# A minibinder at the surface loops of dihydroneopterin aldolase

The target, dihydroneopterin aldolase from Hydrogenophilaceae: MYEVFIDEMEVVVPVGLCPHERLAPQRLLVSVRARGALPIRPHDLSACIDYSLAVDRVSAWQSAPHVDLLETLATELVDHLFRHDPKIDWVEVTLAKPDFYPNARAVGVRIAHSRDSYAARTAL

The starting design, a 63-residue minibinder: GLEERLERNRRWAGSMTAEVLRAFIAHLKEKLPGHPEFINAAERILPIQVRQDAIDRALGRPR

Folding the sequences together gives this model.
Amino acid sequence: MYEVFIDEMEVVVPVGLCPHERLAPQRLLVSVRARGALPIRPHDLSACIDYSLAVDRVSAWQSAPHVDLLETLATELVDHLFRHDPKIDWVEVTLAKPDFYPNARAVGVRIAHSRDSYAARTAL
Amino acid sequence: GLEERLERNRRWAGSMTAEVLRAFIAHLKEKLPGHPEFINAAERILPIQVRQDAIDRALGRPR
Repeated sequence: MYEVFIDEMEVVVPVGLCPHERLAPQRLLVSVRARGALPIRPHDLSACIDYSLAVDRVSAWQSAPHVDLLETLATELVDHLFRHDPKIDWVEVTLAKPDFYPNARAVGVRIAHSRDSYAARTAL
Repeated sequence: GLEERLERNRRWAGSMTAEVLRAFIAHLKEKLPGHPEFINAAERILPIQVRQDAIDRALGRPR
């Protein structure tokens, strides 16, 4: 089992419920951890977890319509990764607002799922 | 530290229009009344952003 990761990728996203958040996009710091079986042939790119899936989806938020909750974005990112890379068995997503409270490094959400726990949650 | 957080706050405030910055200052006053250093730093930037908005309007730039 190994982990690929993105640490604090900065994007500018229209998200949040506060008046200043509805008027303009804000910085988000996005972190992703994704786990799966270590490839027998690690030079074989198709056997490796593809972190570019997360990068591309997160980048697309910058031109998307406003979203009220970080939880919505985090859940959609988890869903995107599980749907598009079957090699992924576990995901953790952190979305952080570094500017929301200047006396905190950041505030935000962190969610984590195994593939099975996510499938059970979304089976409705 | 504190100086790093104040500089981050200044850069973020400097990226806003005056309208957005006023809303952000109100947010700071509501959520961080015990931290006047952040409120004061943002308020010092506000007249700069008012002038920048006026320049942008004169040049036909969007808000």

All structures and effects described here came from computational prediction, and real binding may differ.

The site had two neighbouring parts. One was a target loop running from Pro98 to Arg105, with Asp99, Phe100, Tyr101, Pro102 and Asn103 along it. The other was the stretch from Cys18 to Arg27, where His20 and Leu23 lay in a helical segment and Gln26 in a strand.

In the starting design, the binder's helix 1 met the loop through Arg5, Arg8, Asn9 and Trp12. Helix 2 laid Glu19, Val20, Ala23 and Phe24 against the target around His20 and Leu23, then reached the loop with His27, Leu28 and Lys31. The binder's Leu32, His35 and Phe38 gathered around the target's Pro102 and Asn103.

Each mutant carried a single change to the binder and was compared with the template, meaning the best design up to that point.

## The rings facing Phe100 and Asp99

The His27Phe mutant was predicted to bind worse than the starting design. The binder's His27, on helix 2, had rested against the target's His20, Phe100 and Tyr101 and formed a hydrogen bond to the backbone of Phe100. Phenylalanine offers a ring but cannot make that bond, which may have been the cost in this setting. The mutant could not be placed on the target with confidence, so the explanation remained tentative, and the starting design stayed as the template.

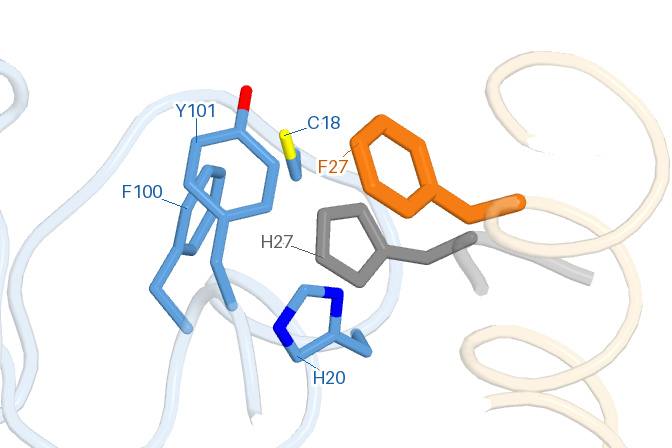
His27Phe laid onto the starting design's pose, with the old side chain in gray, the new one in orange and the target's Cys18, His20, Phe100 and Tyr101 in blue. These views use one predicted model apiece and draw its polar contacts as dashes; only those that persist from model to model count as bonds in the text.

With Trp12Tyr, on helix 1, predicted affinity rose sharply. The tryptophan had lain against the target's Gln26 and Asp99, whereas the tyrosine touched only Asp99. Further along the helix, the binder's Arg5 gained a hydrogen bond to the backbone of the target's Asn103. The smaller ring may have let helix 1 settle more closely against the loop, although the contacts gave only a partial account of so large a gain. This mutant became the template.

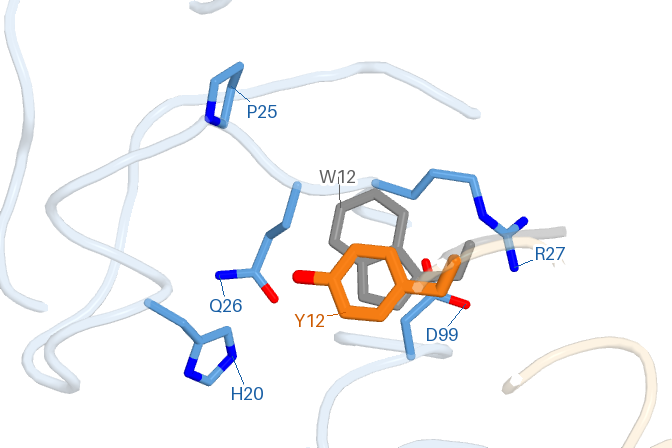
Trp12Tyr beside the target's His20, Pro25, Gln26, Arg27 and Asp99.

## The N-terminal end of helix 1

Arg5Leu was predicted to bind far worse, and the template kept its arginine. The binder's Arg5 had leaned on the target's Asn103 and hydrogen-bonded to both its side chain and its backbone. Leucine suits a helix well, but it is shorter and has no polar group to offer an asparagine. No reliable pose emerged for the mutant, consistent with this end of the helix needing a long hydrogen-bond donor.

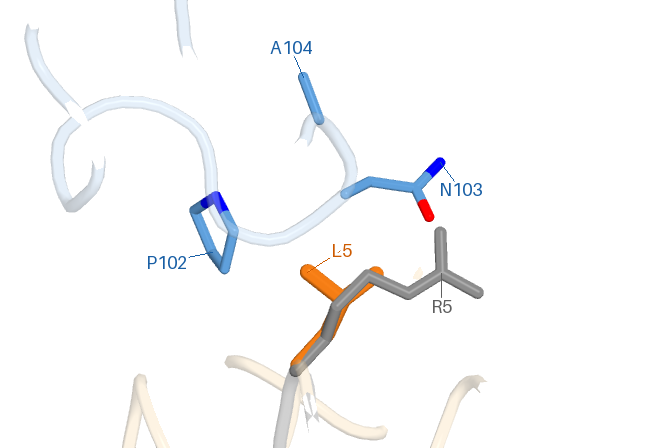
Arg5Leu superimposed on the template's pose, near the target's Pro102, Asn103 and Ala104.

Predicted affinity also fell steeply for Glu7Arg, which was dropped. The binder's Glu7 had made no persistent contact with the target, and the mutant's position was uncertain, so the contacts did not explain the loss. One possibility was that reversing the charge on a helix already rich in arginine disturbed the helix itself or its approach to the target.

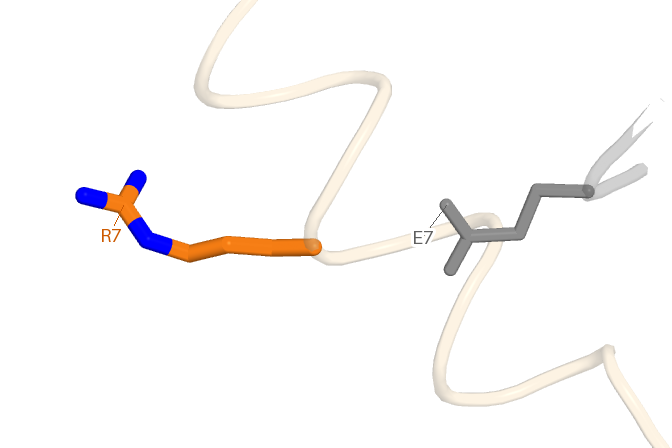
Glu7Arg laid onto the template's pose, with no target residue near enough to be drawn.

## Along His20 and the loop backbone

Phe24Tyr left predicted affinity about where it had been. The binder's Phe24, on helix 2, had packed against the target's His20. Tyrosine preserved that contact, and its hydroxyl added a hydrogen bond to the backbone of the target's Asp99. A hydroxyl has to give up water to make such a bond, and the two effects may have roughly cancelled. The template retained phenylalanine.

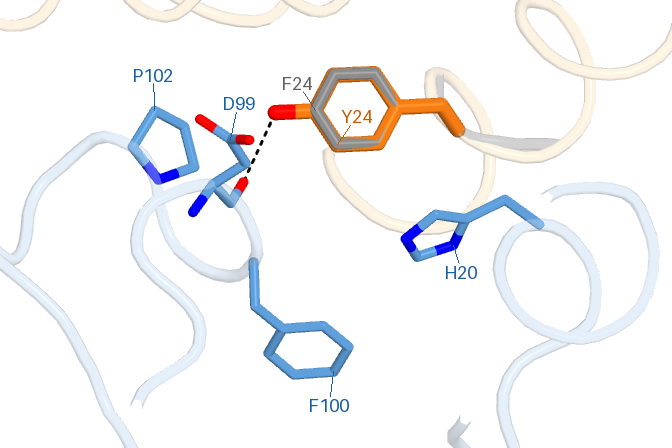
Phe24Tyr among the target's His20, Asp99, Phe100 and Pro102.

The Arg8Lys mutant was predicted to bind about as well as the template. From helix 1, the binder's Arg8 had donated hydrogen bonds to the backbone of the target's Pro98, Pro102, Ala104 and Arg105, while sitting near the like charge of the target's Arg27. Lysine kept the bonds to Pro98, Ala104 and Arg105 and also lay against Pro98; the bond to Pro102 and the close approach to Arg27 both disappeared. The loop's carbonyl oxygens seemed to accept either long, positively charged side chain. With nothing clearly gained, arginine stayed.

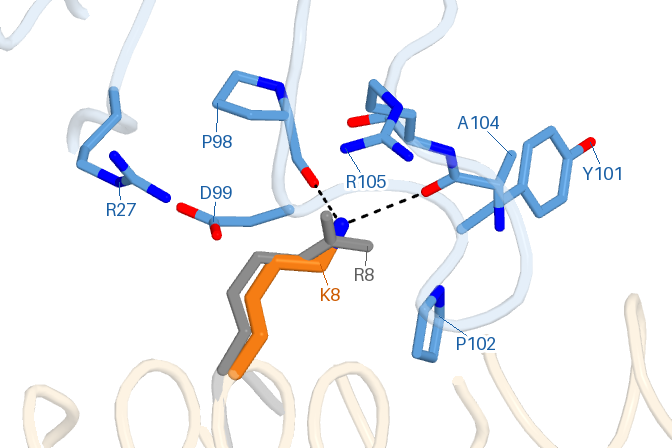
Arg8Lys with the target's Arg27, Pro98, Asp99, Tyr101, Pro102, Ala104 and Arg105.

For Tyr12Ala, predicted affinity fell a long way. The binder's Tyr12 had covered the target's Asp99, a contact that a methyl group probably could not reach, and the mutant had no well-defined position on the target. The earlier gain from replacing tryptophan was therefore not simply a matter of removing bulk. The position appeared to need a substantial side chain, and tyrosine was kept.

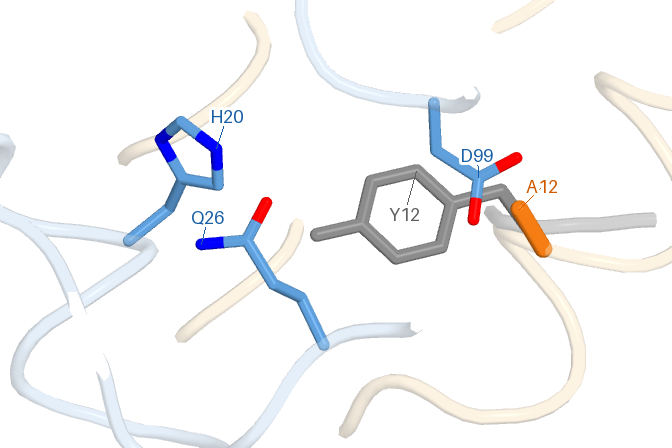
Tyr12Ala overlaid on the template's pose, near the target's His20, Gln26 and Asp99.

His27Tyr was predicted to bind much worse and was not carried forward. In this template, the binder's His27 touched the target's His20 and Phe100 and still bonded to the Phe100 backbone. Tyrosine is longer than histidine and carries its polar group at the far tip of the ring. That tip may have been crowded, or buried without a partner, though there was no dependable pose in which to check.

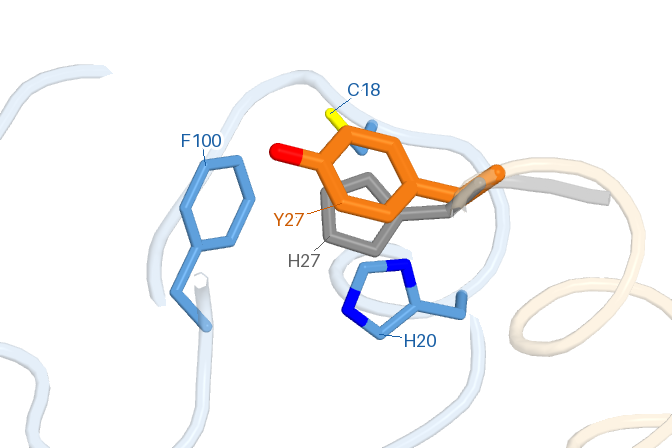
His27Tyr laid onto the template's pose, beside the target's Cys18, His20 and Phe100.

Arg8Leu brought a large fall in predicted affinity. Leucine could make none of the hydrogen bonds that the binder's Arg8 had directed at the loop backbone, and the mutant could not be confidently placed. Removing the positive charge would have ended any repulsion from the target's Arg27, but that relief apparently counted for little beside the lost bonds. The template was unchanged.

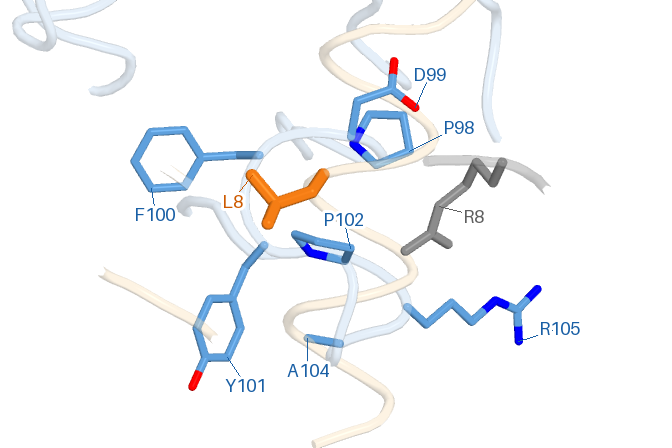
Arg8Leu superimposed on the template's pose, with the target's Pro98, Asp99, Phe100, Tyr101, Pro102, Ala104 and Arg105.

The Arg8Phe mutant, too, was predicted to bind far worse and was set aside. A ring restored some of the size that leucine lacked, but it supplied no donor for the target's backbone carbonyls, and the pose was again uncertain. Read together, lysine, leucine and phenylalanine suggested that this part of the loop wanted a charged hydrogen-bond donor and could not be satisfied by nonpolar bulk.

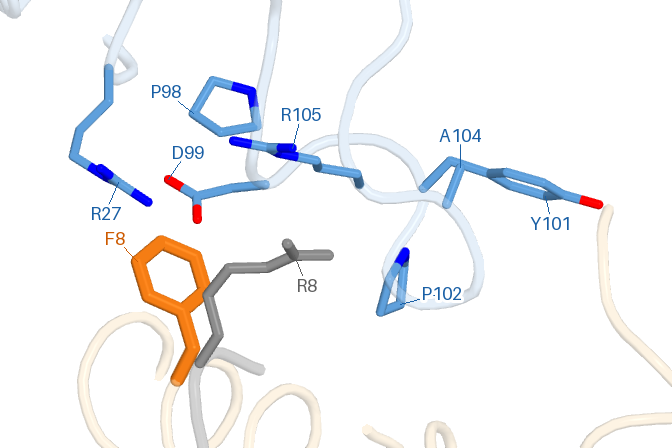
Arg8Phe overlaid on the template's pose, with the target's Arg27, Pro98, Asp99, Tyr101, Pro102, Ala104 and Arg105.

## Helix 2 and the loop that follows it

Predicted affinity dropped heavily with His27Ser. Serine can form hydrogen bonds, but it was probably too short to reach the backbone of the target's Phe100 as histidine had, and it offered no ring to set against the target's His20 and Phe100. No convincing pose was found. Polarity alone did not seem enough here, and the template kept His27.

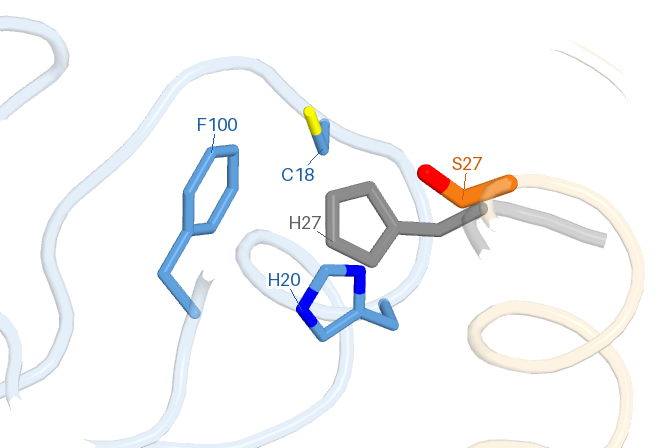
His27Ser laid onto the template's pose, near the target's Cys18, His20 and Phe100.

Phe24Glu was predicted to bind far worse than the template and was rejected. The change exchanged the ring that had rested on the target's His20 for a carboxylate, in a region near the target's acidic Glu21 and Asp99. Lost packing, charge repulsion and the cost of burying a charge could each have contributed. With the mutant's placement unresolved, they could not be told apart.

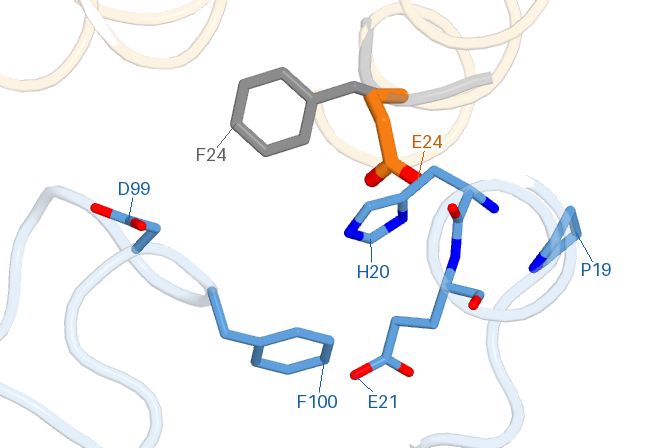
Phe24Glu superimposed on the template's pose, with the target's Pro19, His20, Glu21, Asp99 and Phe100.

Leu32Gly lowered predicted affinity greatly, so leucine stayed. The binder's Leu32, in the loop after helix 2, had nestled against the target's Tyr101, Pro102 and Asn103. Glycine removed that nonpolar surface entirely and would also have made the binder's loop more flexible. Either effect might explain why the mutant found no settled position on the target.

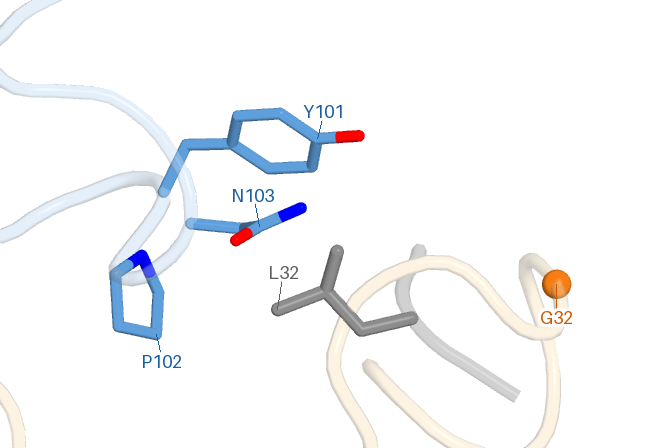
Leu32Gly overlaid on the template's pose, beside the target's Tyr101, Pro102 and Asn103.

The Phe24Leu mutant was predicted to bind much worse, and it was not adopted. Leucine preserved the hydrophobic character of the binder's Phe24 but not the broad, flat face that had met the target's His20, and it gave no trustworthy pose. Since tyrosine had been tolerated while glutamate and leucine had not, an aromatic ring looked like the requirement at this position.

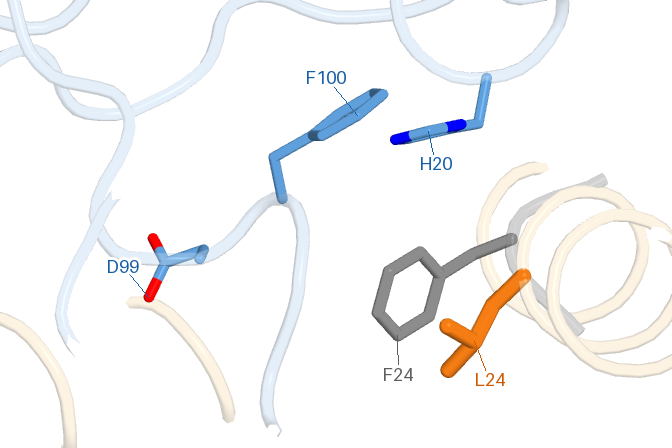
Phe24Leu laid onto the template's pose, near the target's His20, Asp99 and Phe100.

His27Phe, now made on the template carrying Tyr12, was predicted to bind better. Histidine's bond to the backbone of the target's Phe100 was gone, but phenylalanine kept the contacts with the target's His20 and Phe100 and extended them to Cys18 and Tyr101. The binder's Val20 also came to touch the target's His20. On helix 1, Arg5 lost its bond to the Asn103 backbone, and Arg8 no longer sat close to the target's Arg27. Broader nonpolar packing plausibly outweighed the lost hydrogen bonds, and this mutant became the template.

The same change had lowered predicted affinity in the starting design, which differed only in having Trp12. Its effect thus appeared to depend on binder position 12, perhaps through a small shift in how the helices sat on the target.

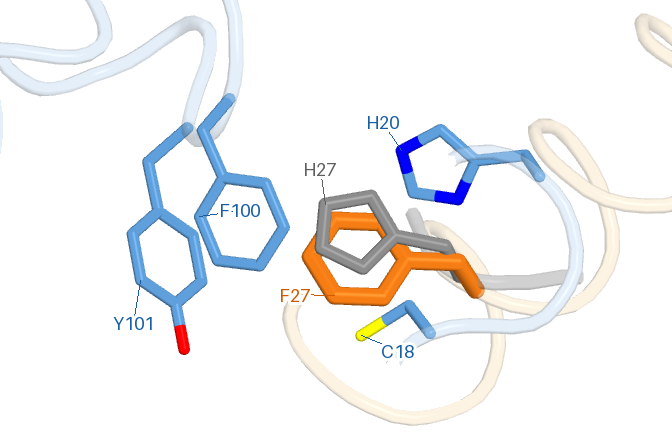
His27Phe in the Tyr12 template, with the target's Cys18, His20, Phe100 and Tyr101.

## Helix 3 and the contact with Pro102

Ile48Glu made no appreciable difference to predicted affinity. The position lay on the binder's helix 3, and neither isoleucine nor glutamate made lasting contact with the target. The binder's Arg5 regained its bond to the backbone of the target's Asn103, but that distant shift brought no evident benefit. The template kept Ile48.

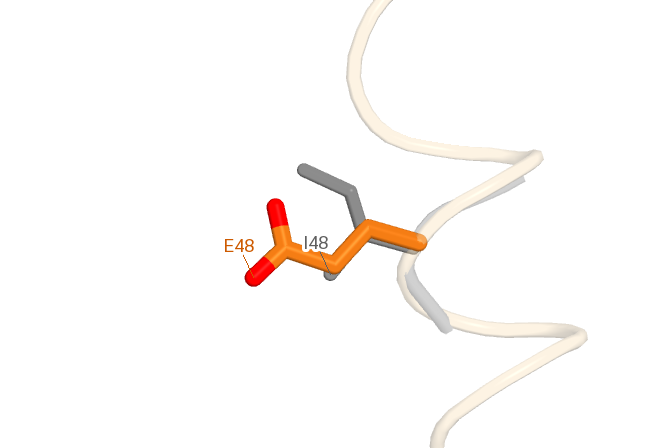
Ile48Glu, with no target residue close enough to be shown.

With Asn9His, on helix 1, predicted affinity rose, and the change was kept. Both side chains lay against the target's Pro102. The binder's Arg5 recovered its bond to the Asn103 backbone, while its Lys31 lost contact with the target's Tyr101. The Arg5 bond was unlikely to be the whole reason, since it had also returned with Ile48Glu. Histidine's flat ring may have fitted the proline better than the small amide had, though the contacts did not establish this.

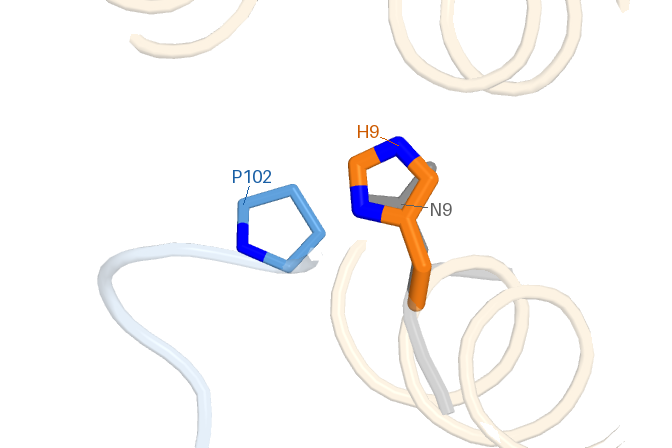
Asn9His against the target's Pro102.

## The interface as a whole

The best design carried Asn9His, Trp12Tyr and His27Phe. It was predicted to bind far better than the starting design, and its interface was modelled with confidence.

Its sequence: GLEERLERHRRYAGSMTAEVLRAFIAFLKEKLPGHPEFINAAERILPIQVRQDAIDRALGRPR

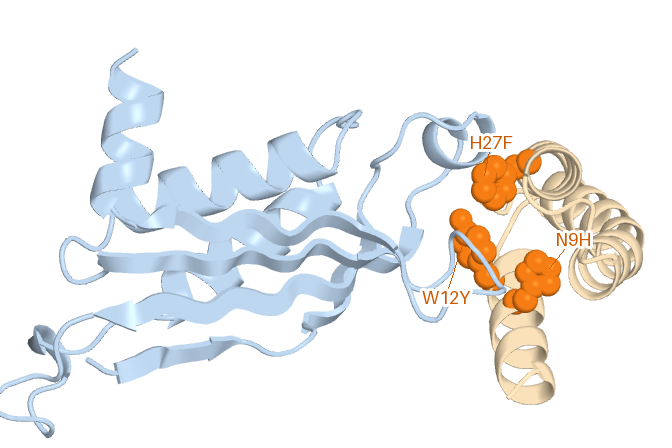
The whole final complex, with the target in pale blue, the binder in pale orange and the side chains that differ from the start as orange spheres.

The predictions favored a binder that met the target's Pro98–Arg105 loop with both hydrogen-bond donors and close packing. Binder position 8 needed a long, positive side chain, arginine or lysine, for the backbone carbonyls, and position 5 did better with arginine than leucine against the target's Asn103. Around the target's Pro102, histidine was preferred to asparagine at binder position 9, and the binder's Leu32 provided nonpolar cover. The binder's Leu28, His35 and Phe38 also contacted this loop but were never varied.

Elsewhere the predictions favored rings of a particular size: tyrosine at binder position 12 against the target's Asp99, phenylalanine or tyrosine at 24 against the target's His20, and phenylalanine at 27 among the target's Cys18, His20, Phe100 and Tyr101. That last preference held only with Tyr12 present. The changes to avoid were nonpolar replacements at binder positions 5 and 8, very small side chains at 12, 27 and 32, leucine or glutamate at 24, tyrosine at 27, and arginine in place of Glu7, even though that glutamate had no steady contact with the target.